The target is a glutaredoxin domain-containing protein from Pseudomonadota.

Target sequence: MRVALALLLGLSSMGLTAQDFFASPQTDTPIVADDPVPAAFRERLHEPKVVLFSASWCDYCKLVQRQLDAANIAYLNLDIETDPLGKELRPLFPGGDFVPVTIIGDGVIYGADPNRIIALARQ

Starting minibinder sequence: PSVEERKIMYREAVEEAMGMMSFPPKIRKAIDENLDDFIDAVGQLDLTEKEVMKEFLRFLDEIKEALKQ

Structure prediction before any mutation:
Amino acid sequence: MRVALALLLGLSSMGLTAQDFFASPQTDTPIVADDPVPAAFRERLHEPKVVLFSASWCDYCKLVQRQLDAANIAYLNLDIETDPLGKELRPLFPGGDFVPVTIIGDGVIYGADPNRIIALARQ
Amino acid sequence: PSVEERKIMYREAVEEAMGMMSFPPKIRKAIDENLDDFIDAVGQLDLTEKEVMKEFLRFLDEIKEALKQ
């Protein structure tokens, strides 16, 4: 296996205490949605506001779908393996081919975080 | 926090995130084989949780690129 690990960034002066890191135990929120959705994504797909990248083998994707359905939130499901649009658009976002990845307007949620997805969708 | 304390915290965050993600089996195997090296590297840096997760996403991209060959 050839895997190049290059995490040599000069990220100096980012002072975090262990307390700050451990103070977030509640929801298992895997990632922050502060990176903007690439313009290319919304140029290709103007609607809908909520888009879910998924795969047939992804149980967490089914959880997100059930929560969106229960909350009456309209969304487009794009299977990254079977939908040509899903295959085309998933690479615009980081993380290789992992799913679920949910686009809400101009924001992105990486991983199965239905509470945050619903909160952002309702804004 | 010391380097060793950071490694513990970052590993916990990354593994918790992985528990909310789904991966193809070959990708998962490569992650498991390289996770220690990733944690060792980020542990040298004083990162926020957000920054650790961004580095993890880049690590996943590197794994995908490596397996395309």
């Amino acid at each position: 296996m050839r895997v190049a690990l290059a995490l040599l960034l000069g990220l100096s002066s980012m002072g975090l205490t262990a307390q700050d890191f451990f103070a977030s135990p509640q929801t298992d929120t895997p990632i922050v949605a502060d990176d903007p959705v690439p313009a290319a994504f919304r140029e290709r797909l103007h609607e809908p506001k909520v888009v879910l990248f998924s795969a047939s083998w992804c149980d967490y994707c089914k959880l997100v779908q059930r929560q969106l359905d229960a909350a009456n939130i309209a969304y487009l499901n794009l299977d990254i393996e079977t939908d040509p649009l899903g295959k085309e658009l998933r690479p615009l976002f980081p993380g290789g081919d992992f799913v679920p990845v949910t686009i809400i307007g101009d924001g992105v949620i990486y991983g199965a975080d239905p509470n945050r997805i619903i909160a952002l969708a309702r804004q | 926090p010391s380097v060793e304390e950071r490694k513990i915290m970052y590993r916990e965050a990354v593994e918790e995130a992985m528990g909310m993600m789904s991966f193809p089996p070959k990708i998962r195997k490569a992650i498991d084989e390289n996770l220690d090296d990733f944690i060792d590297a980020v542990g040298q840096l004083d990162l926020t949780e957000k920054e650790v997760m961004k580095e993890f996403l880049r690590f996943l991209d590197e794994i995908k690129e490596a397996l395309k060959q």

All structures and binding outcomes here are computed predictions, with no affinity measurements behind them.

The first candidate changes glutamate 55 to glutamine in the binder's third helix, where Glu55 has no lasting contact with the target. Predicted binding is essentially unchanged. The pose shifts, but glutamine finds no partner either, so the charge here seems to matter little. The starting design remains the template, the best design so far and the basis for the next mutation.

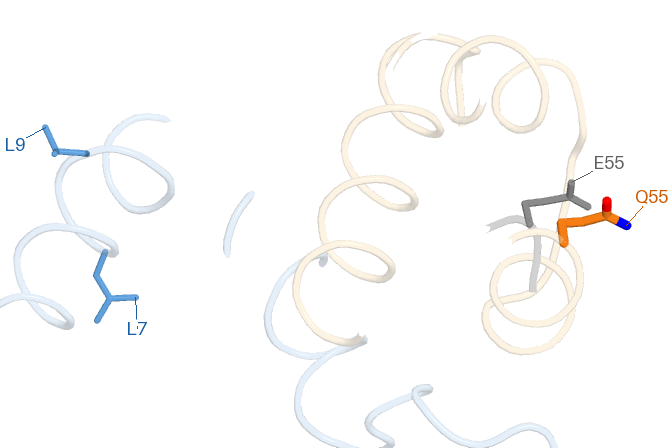
Glutamate 55 to glutamine near target Leu7 and Leu9, with the old side chain in gray, the new one in orange and target residues in blue. Throughout, dashed lines are the polar contacts of just the one model drawn; the discussion ignores those that don't recur across predictions.

Next comes proline 24 to lysine, in the loop after the binder's first helix. Pro24 rests against the target's Trp57. This mutation is predicted to improve binding greatly. In a shifted pose, Lys24 keeps the tryptophan contact and adds a salt bridge to the target's Glu81. Lysine probably suits the spot because its hydrocarbon stem can lie along an aromatic ring while its positive tip reaches a carboxylate. This candidate becomes the template.

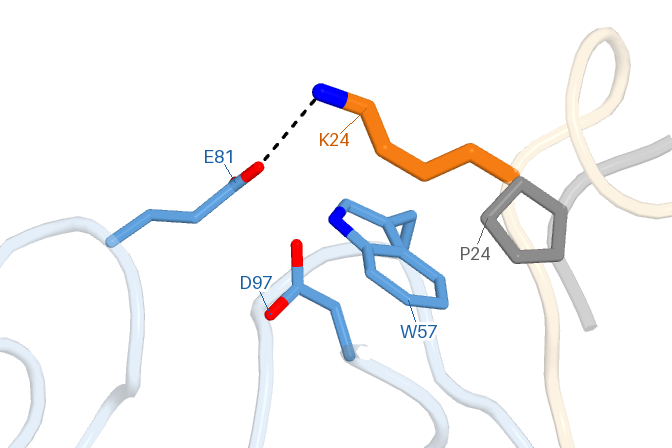
Proline 24 to lysine, with target Trp57, Glu81 and Asp97.

In the third helix, binder Asp61 touches the target's Pro94 and hydrogen-bonds to the backbone of Gly95 and Gly96. Mutating aspartate 61 to glutamate gives a candidate that scores below the template. Glu61 retains only the bond to Gly96, and new contacts elsewhere in the shifted pose, including a salt bridge from binder Asp37 to target Arg2, do not compensate. The longer side chain may place its carboxylate too far out to fit this glycine-rich loop. Asp61 stays.

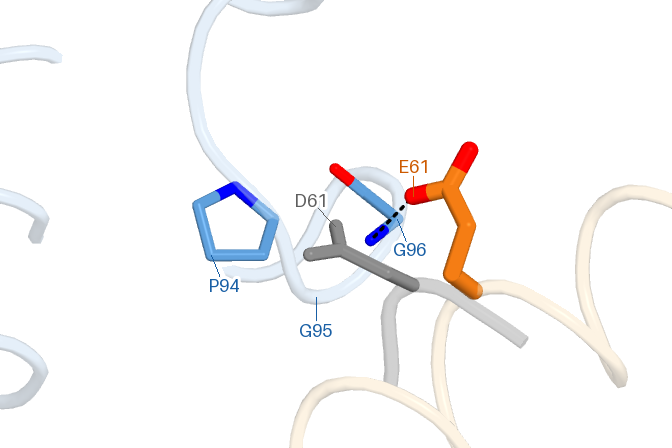
Aspartate 61 to glutamate, beside target Pro94, Gly95 and Gly96.

Lysine 50 to arginine alters a third-helix residue that forms a salt bridge with the target's Asp34. The candidate scores level with the template and is not kept. Arginine makes the same bridge, suggesting that either positive side chain serves. The pose moves and binder Glu49 meets target Phe21, with no evident benefit.

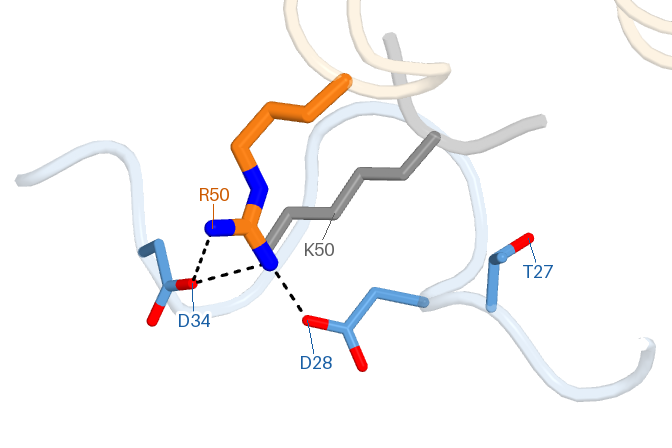
Lysine 50 to arginine, with target Thr27, Asp28 and Asp34.

The following candidate turns methionine 21 to glutamine in the binder loop, where Met21 lies against the target's Phe98. Binding is predicted to weaken sharply. Glutamine still reaches Phe98, but the neighbouring binder Ser22 loses its packing against target Val99. Although the two side chains are similar in length, a polar amide is probably costly to bury where methionine's nonpolar chain fits. The template keeps Met21.

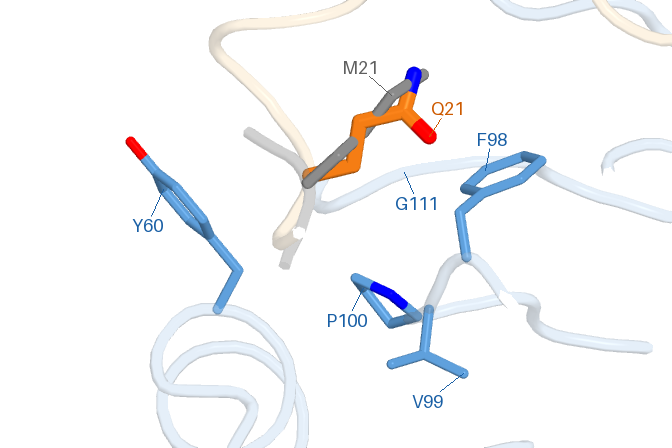
Methionine 21 to glutamine, among target Tyr60, Phe98, Val99, Pro100 and Gly111.

Binder Leu45, in the loop before the third helix, makes no persistent target contact. Changing leucine 45 to isoleucine leaves predicted binding about where it was, and the template stands. Isoleucine also stays clear of the target, although the shifted pose brings binder Met20 against target Pro30. A swap between similar side chains away from the interface likely has little to offer.

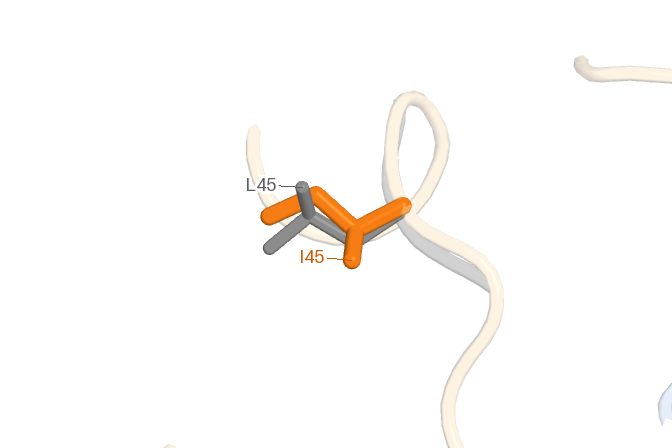
Leucine 45 to isoleucine, with the old binder laid onto the new pose and no target residue close enough to draw.

Aspartate 61 to threonine returns to the binder residue that touches target Pro94 and bonds to the backbone of Gly95 and Gly96. This candidate scores about the same as the template, which is retained. Thr61 keeps only the bond to Gly95. As the pose shifts, binder Lys50 loses its bridge to target Asp34, and binder Leu57 its packing against Gly95. Since threonine is tolerated and glutamate is not, a short hydrogen-bonding side chain may matter more here than a negative charge.

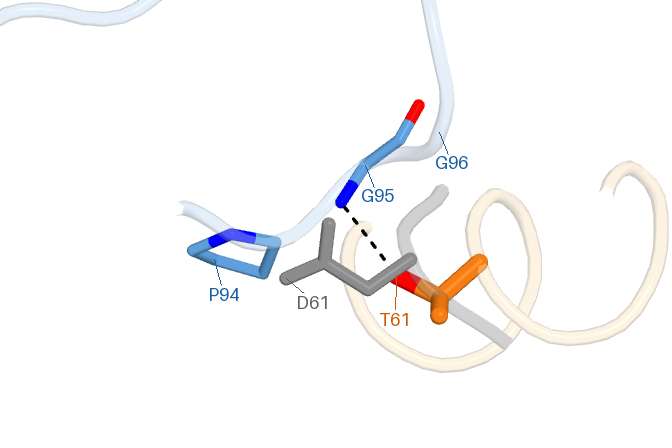
Aspartate 61 to threonine, beside target Pro94, Gly95 and Gly96.

Methionine 53 to isoleucine changes a third-helix residue that leans on the target's Pro30. The mutation is predicted neither to strengthen nor to weaken binding appreciably, and it is set aside. Isoleucine meets the same proline, so this nonpolar contact appears to accept either shape.

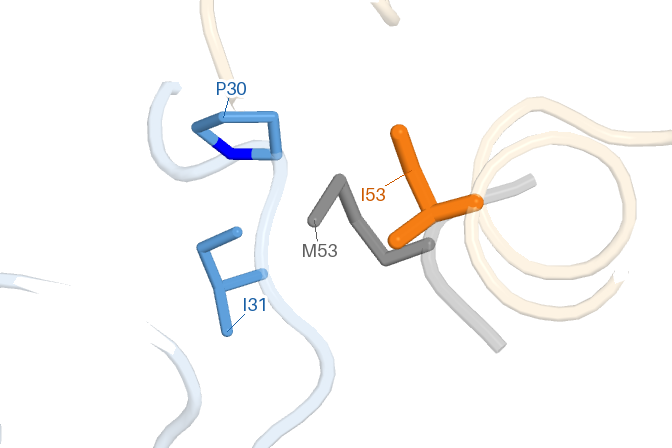
Methionine 53 to isoleucine, with target Pro30 and Ile31.

Another candidate mutates lysine 24 to phenylalanine. In the template, Lys24 lies along target Trp57 and pairs with Glu81. The change is predicted to impair binding. In a shifted pose, the ring touches Trp57, Glu81 and Asp97, and binder Met21 gains contact with target Ile31, but the salt bridge is gone. A nonpolar ring beside acidic residues probably cannot replace a complementary charge, even though it touches more of the target. Lys24 is retained.

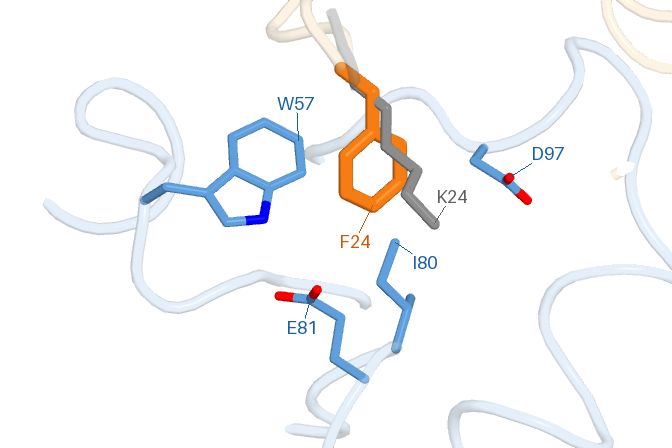
Lysine 24 to phenylalanine, with target Trp57, Ile80, Glu81 and Asp97.

Methionine 21 to leucine revisits the binder's loop contact with target Phe98. The resulting candidate scores below the template. Leucine keeps that contact, and both it and binder Leu57 now reach target Ile31. However, the pose shifts, and packing is lost between binder Met20 and target Ala112 and between Leu57 and target Tyr110. Taken with glutamine's larger predicted penalty, this suggests that the site prefers a side chain that is both nonpolar and unbranched. Met21 stays.

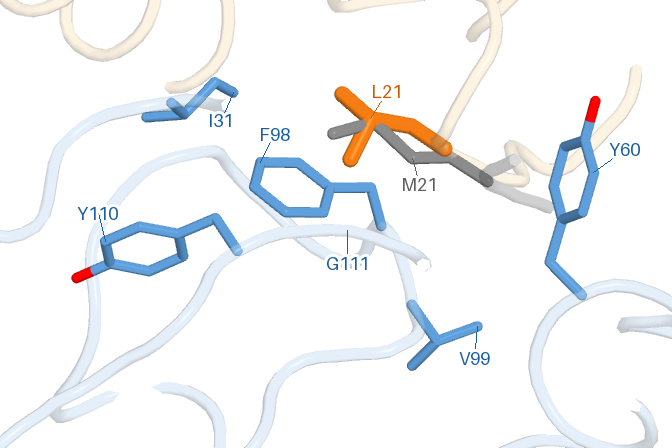
Methionine 21 to leucine, among target Ile31, Tyr60, Phe98, Val99, Tyr110 and Gly111.

In the binder's first helix, Ala13 only grazes the target's Pro30. With alanine 13 to serine, the candidate scores on a par with the template and is not carried forward. The pose shifts and serine holds no stable contact, so the original touch probably contributes little.

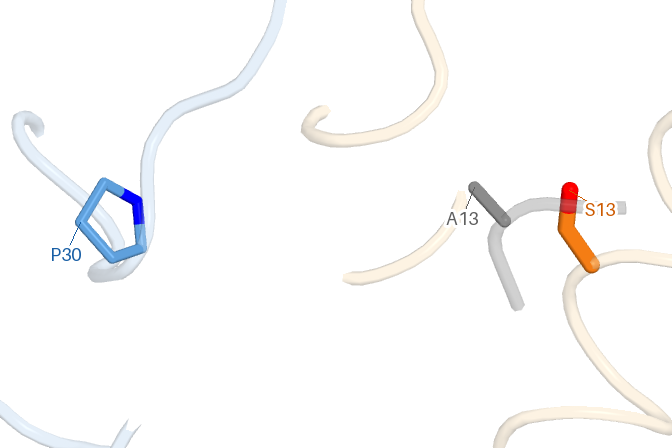
Alanine 13 to serine, near target Pro30.

Glutamate 51 to leucine replaces a third-helix residue that has no regular partner on the target. No clear change in binding is predicted, and the template stays as it is. Leucine gains no contact, while the shifted pose loses the bridge from binder Lys50 to target Asp34. That bridge again looks dispensable.

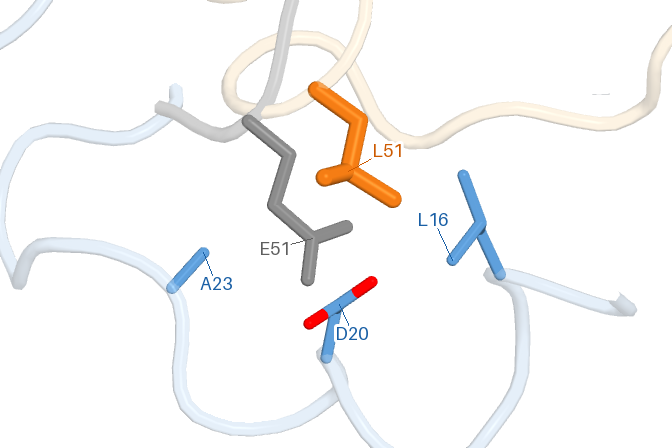
Glutamate 51 to leucine, with target Leu16, Asp20 and Ala23.

Further along the third helix, binder Glu62 touches the target's Val3. Mutating glutamate 62 to methionine makes little difference to predicted binding, so it is not adopted. In the shifted pose, Met62 meets target Leu16 and Phe21, binder Val42 and Glu55 also reach Phe21, and binder Leu45 touches target Ala18. These contacts all involve the target's N-terminal stretch, which may be too loosely placed in the models for them to count.

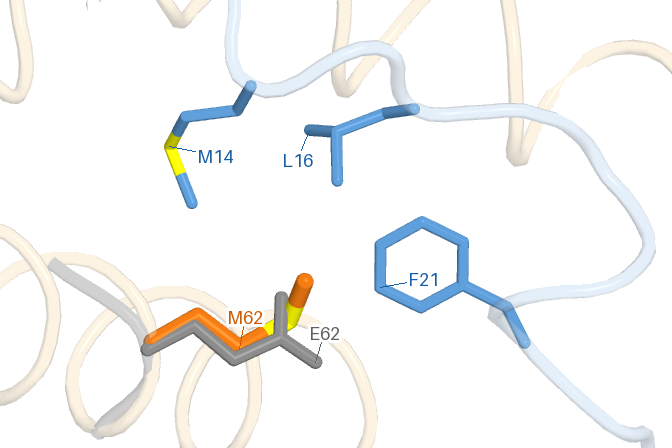
Glutamate 62 to methionine, with the old binder laid onto the new pose beside target Met14, Leu16 and Phe21.

Glutamine 69 to glutamate adds a charge to the binder's C-terminal residue, which has no sustained target contact. The candidate scores much like the template and is left aside. Glu69 also finds no partner. Contacts appear elsewhere, from binder Pro1, Asn34 and Thr48 to target Ala18, Val3 and Leu16 respectively, but once more the N-terminal stretch brings no predicted gain.

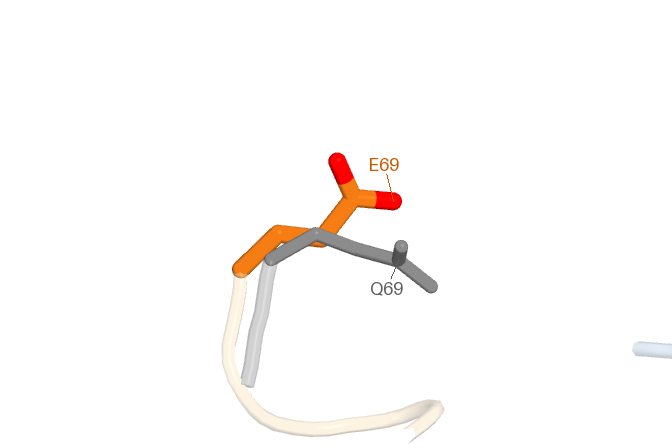
Glutamine 69 to glutamate, with the old binder laid onto the new pose and no target residue near enough to show.

Leucine 57 to tyrosine alters a third-helix residue that nestles against target Pro94, Gly95, Phe98 and Tyr110 and shares a backbone hydrogen bond with Gly95. The mutation is predicted to strengthen binding. Tyrosine touches the same residues in a shifted pose, although the backbone bond and the bridge from binder Lys50 to target Asp34 disappear. The list of contacts does not explain the gain, but a broad ring may cover this patch of proline, glycine and aromatic residues more fully. This candidate becomes the template, carrying both Lys24 and Tyr57.

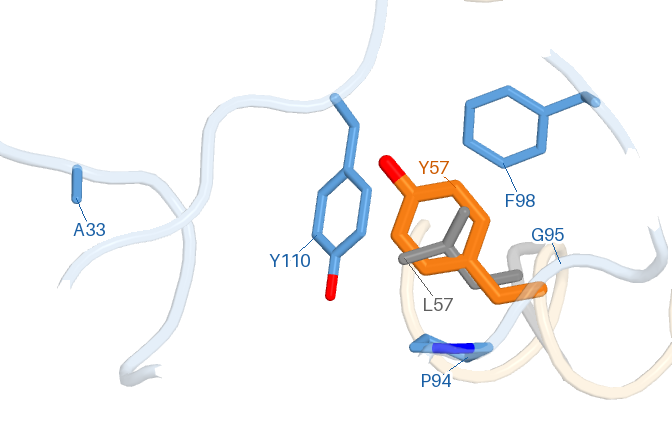
Leucine 57 to tyrosine, with target Ala33, Pro94, Gly95, Phe98 and Tyr110.

Lysine 24 to glutamate reverses the charge of the binder residue that contacts target Trp57 and bridges to Glu81. This candidate scores below the template. Glu24 still touches the tryptophan but now holds a negative charge close to Glu81. Repulsion likely replaces attraction, which fits the phenylalanine result in pointing to the value of a positive charge here. Lys24 stays.

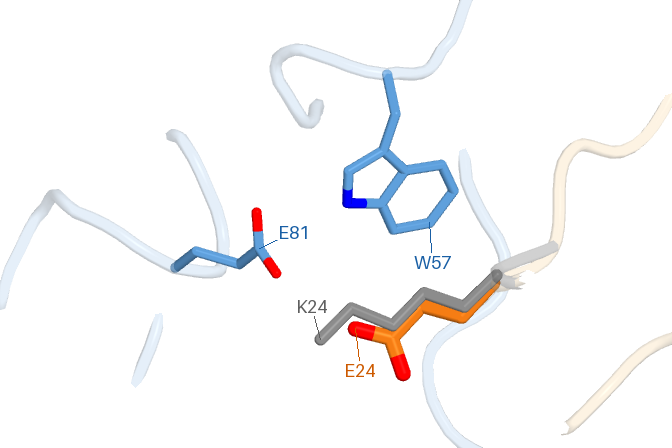
Lysine 24 to glutamate, with target Trp57 and Glu81.

The best design overall carries proline 24 to lysine and leucine 57 to tyrosine. It scores far above the starting design, and its interface is predicted with confidence.

Final sequence: PSVEERKIMYREAVEEAMGMMSFKPKIRKAIDENLDDFIDAVGQLDLTEKEVMKEFYRFLDEIKEALKQ

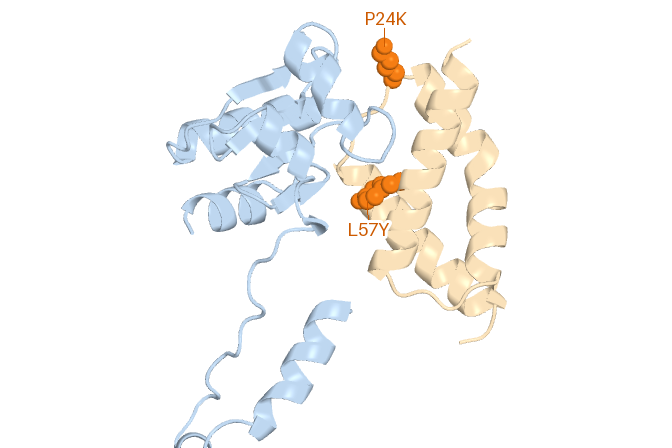
The final complex, with the target in pale blue, the binder in pale orange and the side chains that differ from the start as orange spheres.

The predictions favor a binder that grips this target with the loop around positions 21 to 24 and one face of the third helix. Around that loop, the backbones of binder Gly19, Met20 and Ser22 hydrogen-bond to target Tyr60, Ala112 and Val99 respectively. Ser22 also touches target Trp57 and Cys58, while binder Met21 and Phe23 lie against target Phe98. Position 21 does best with methionine's flexible, nonpolar chain, and position 24 with a long, positive side chain that can span target Trp57 and Glu81.

On the helix, the predictions favor tyrosine over leucine at position 57, against target Pro94, Gly95, Phe98 and Tyr110. Position 61 suits a short polar residue, aspartate or threonine, that bonds to the backbone of the target's glycine-rich loop. Binder Leu60, against target Gly95 and Phe98, and Lys64, bridging to target Asp97, complete this face, though neither is varied here.

The predictions argue against glutamine or leucine at position 21, against giving up the positive charge at 24, and against the longer glutamate at 61. They show little return from mutating residues that miss the target, preserving the bridge to its Asp34, or adding contacts with its N-terminal stretch.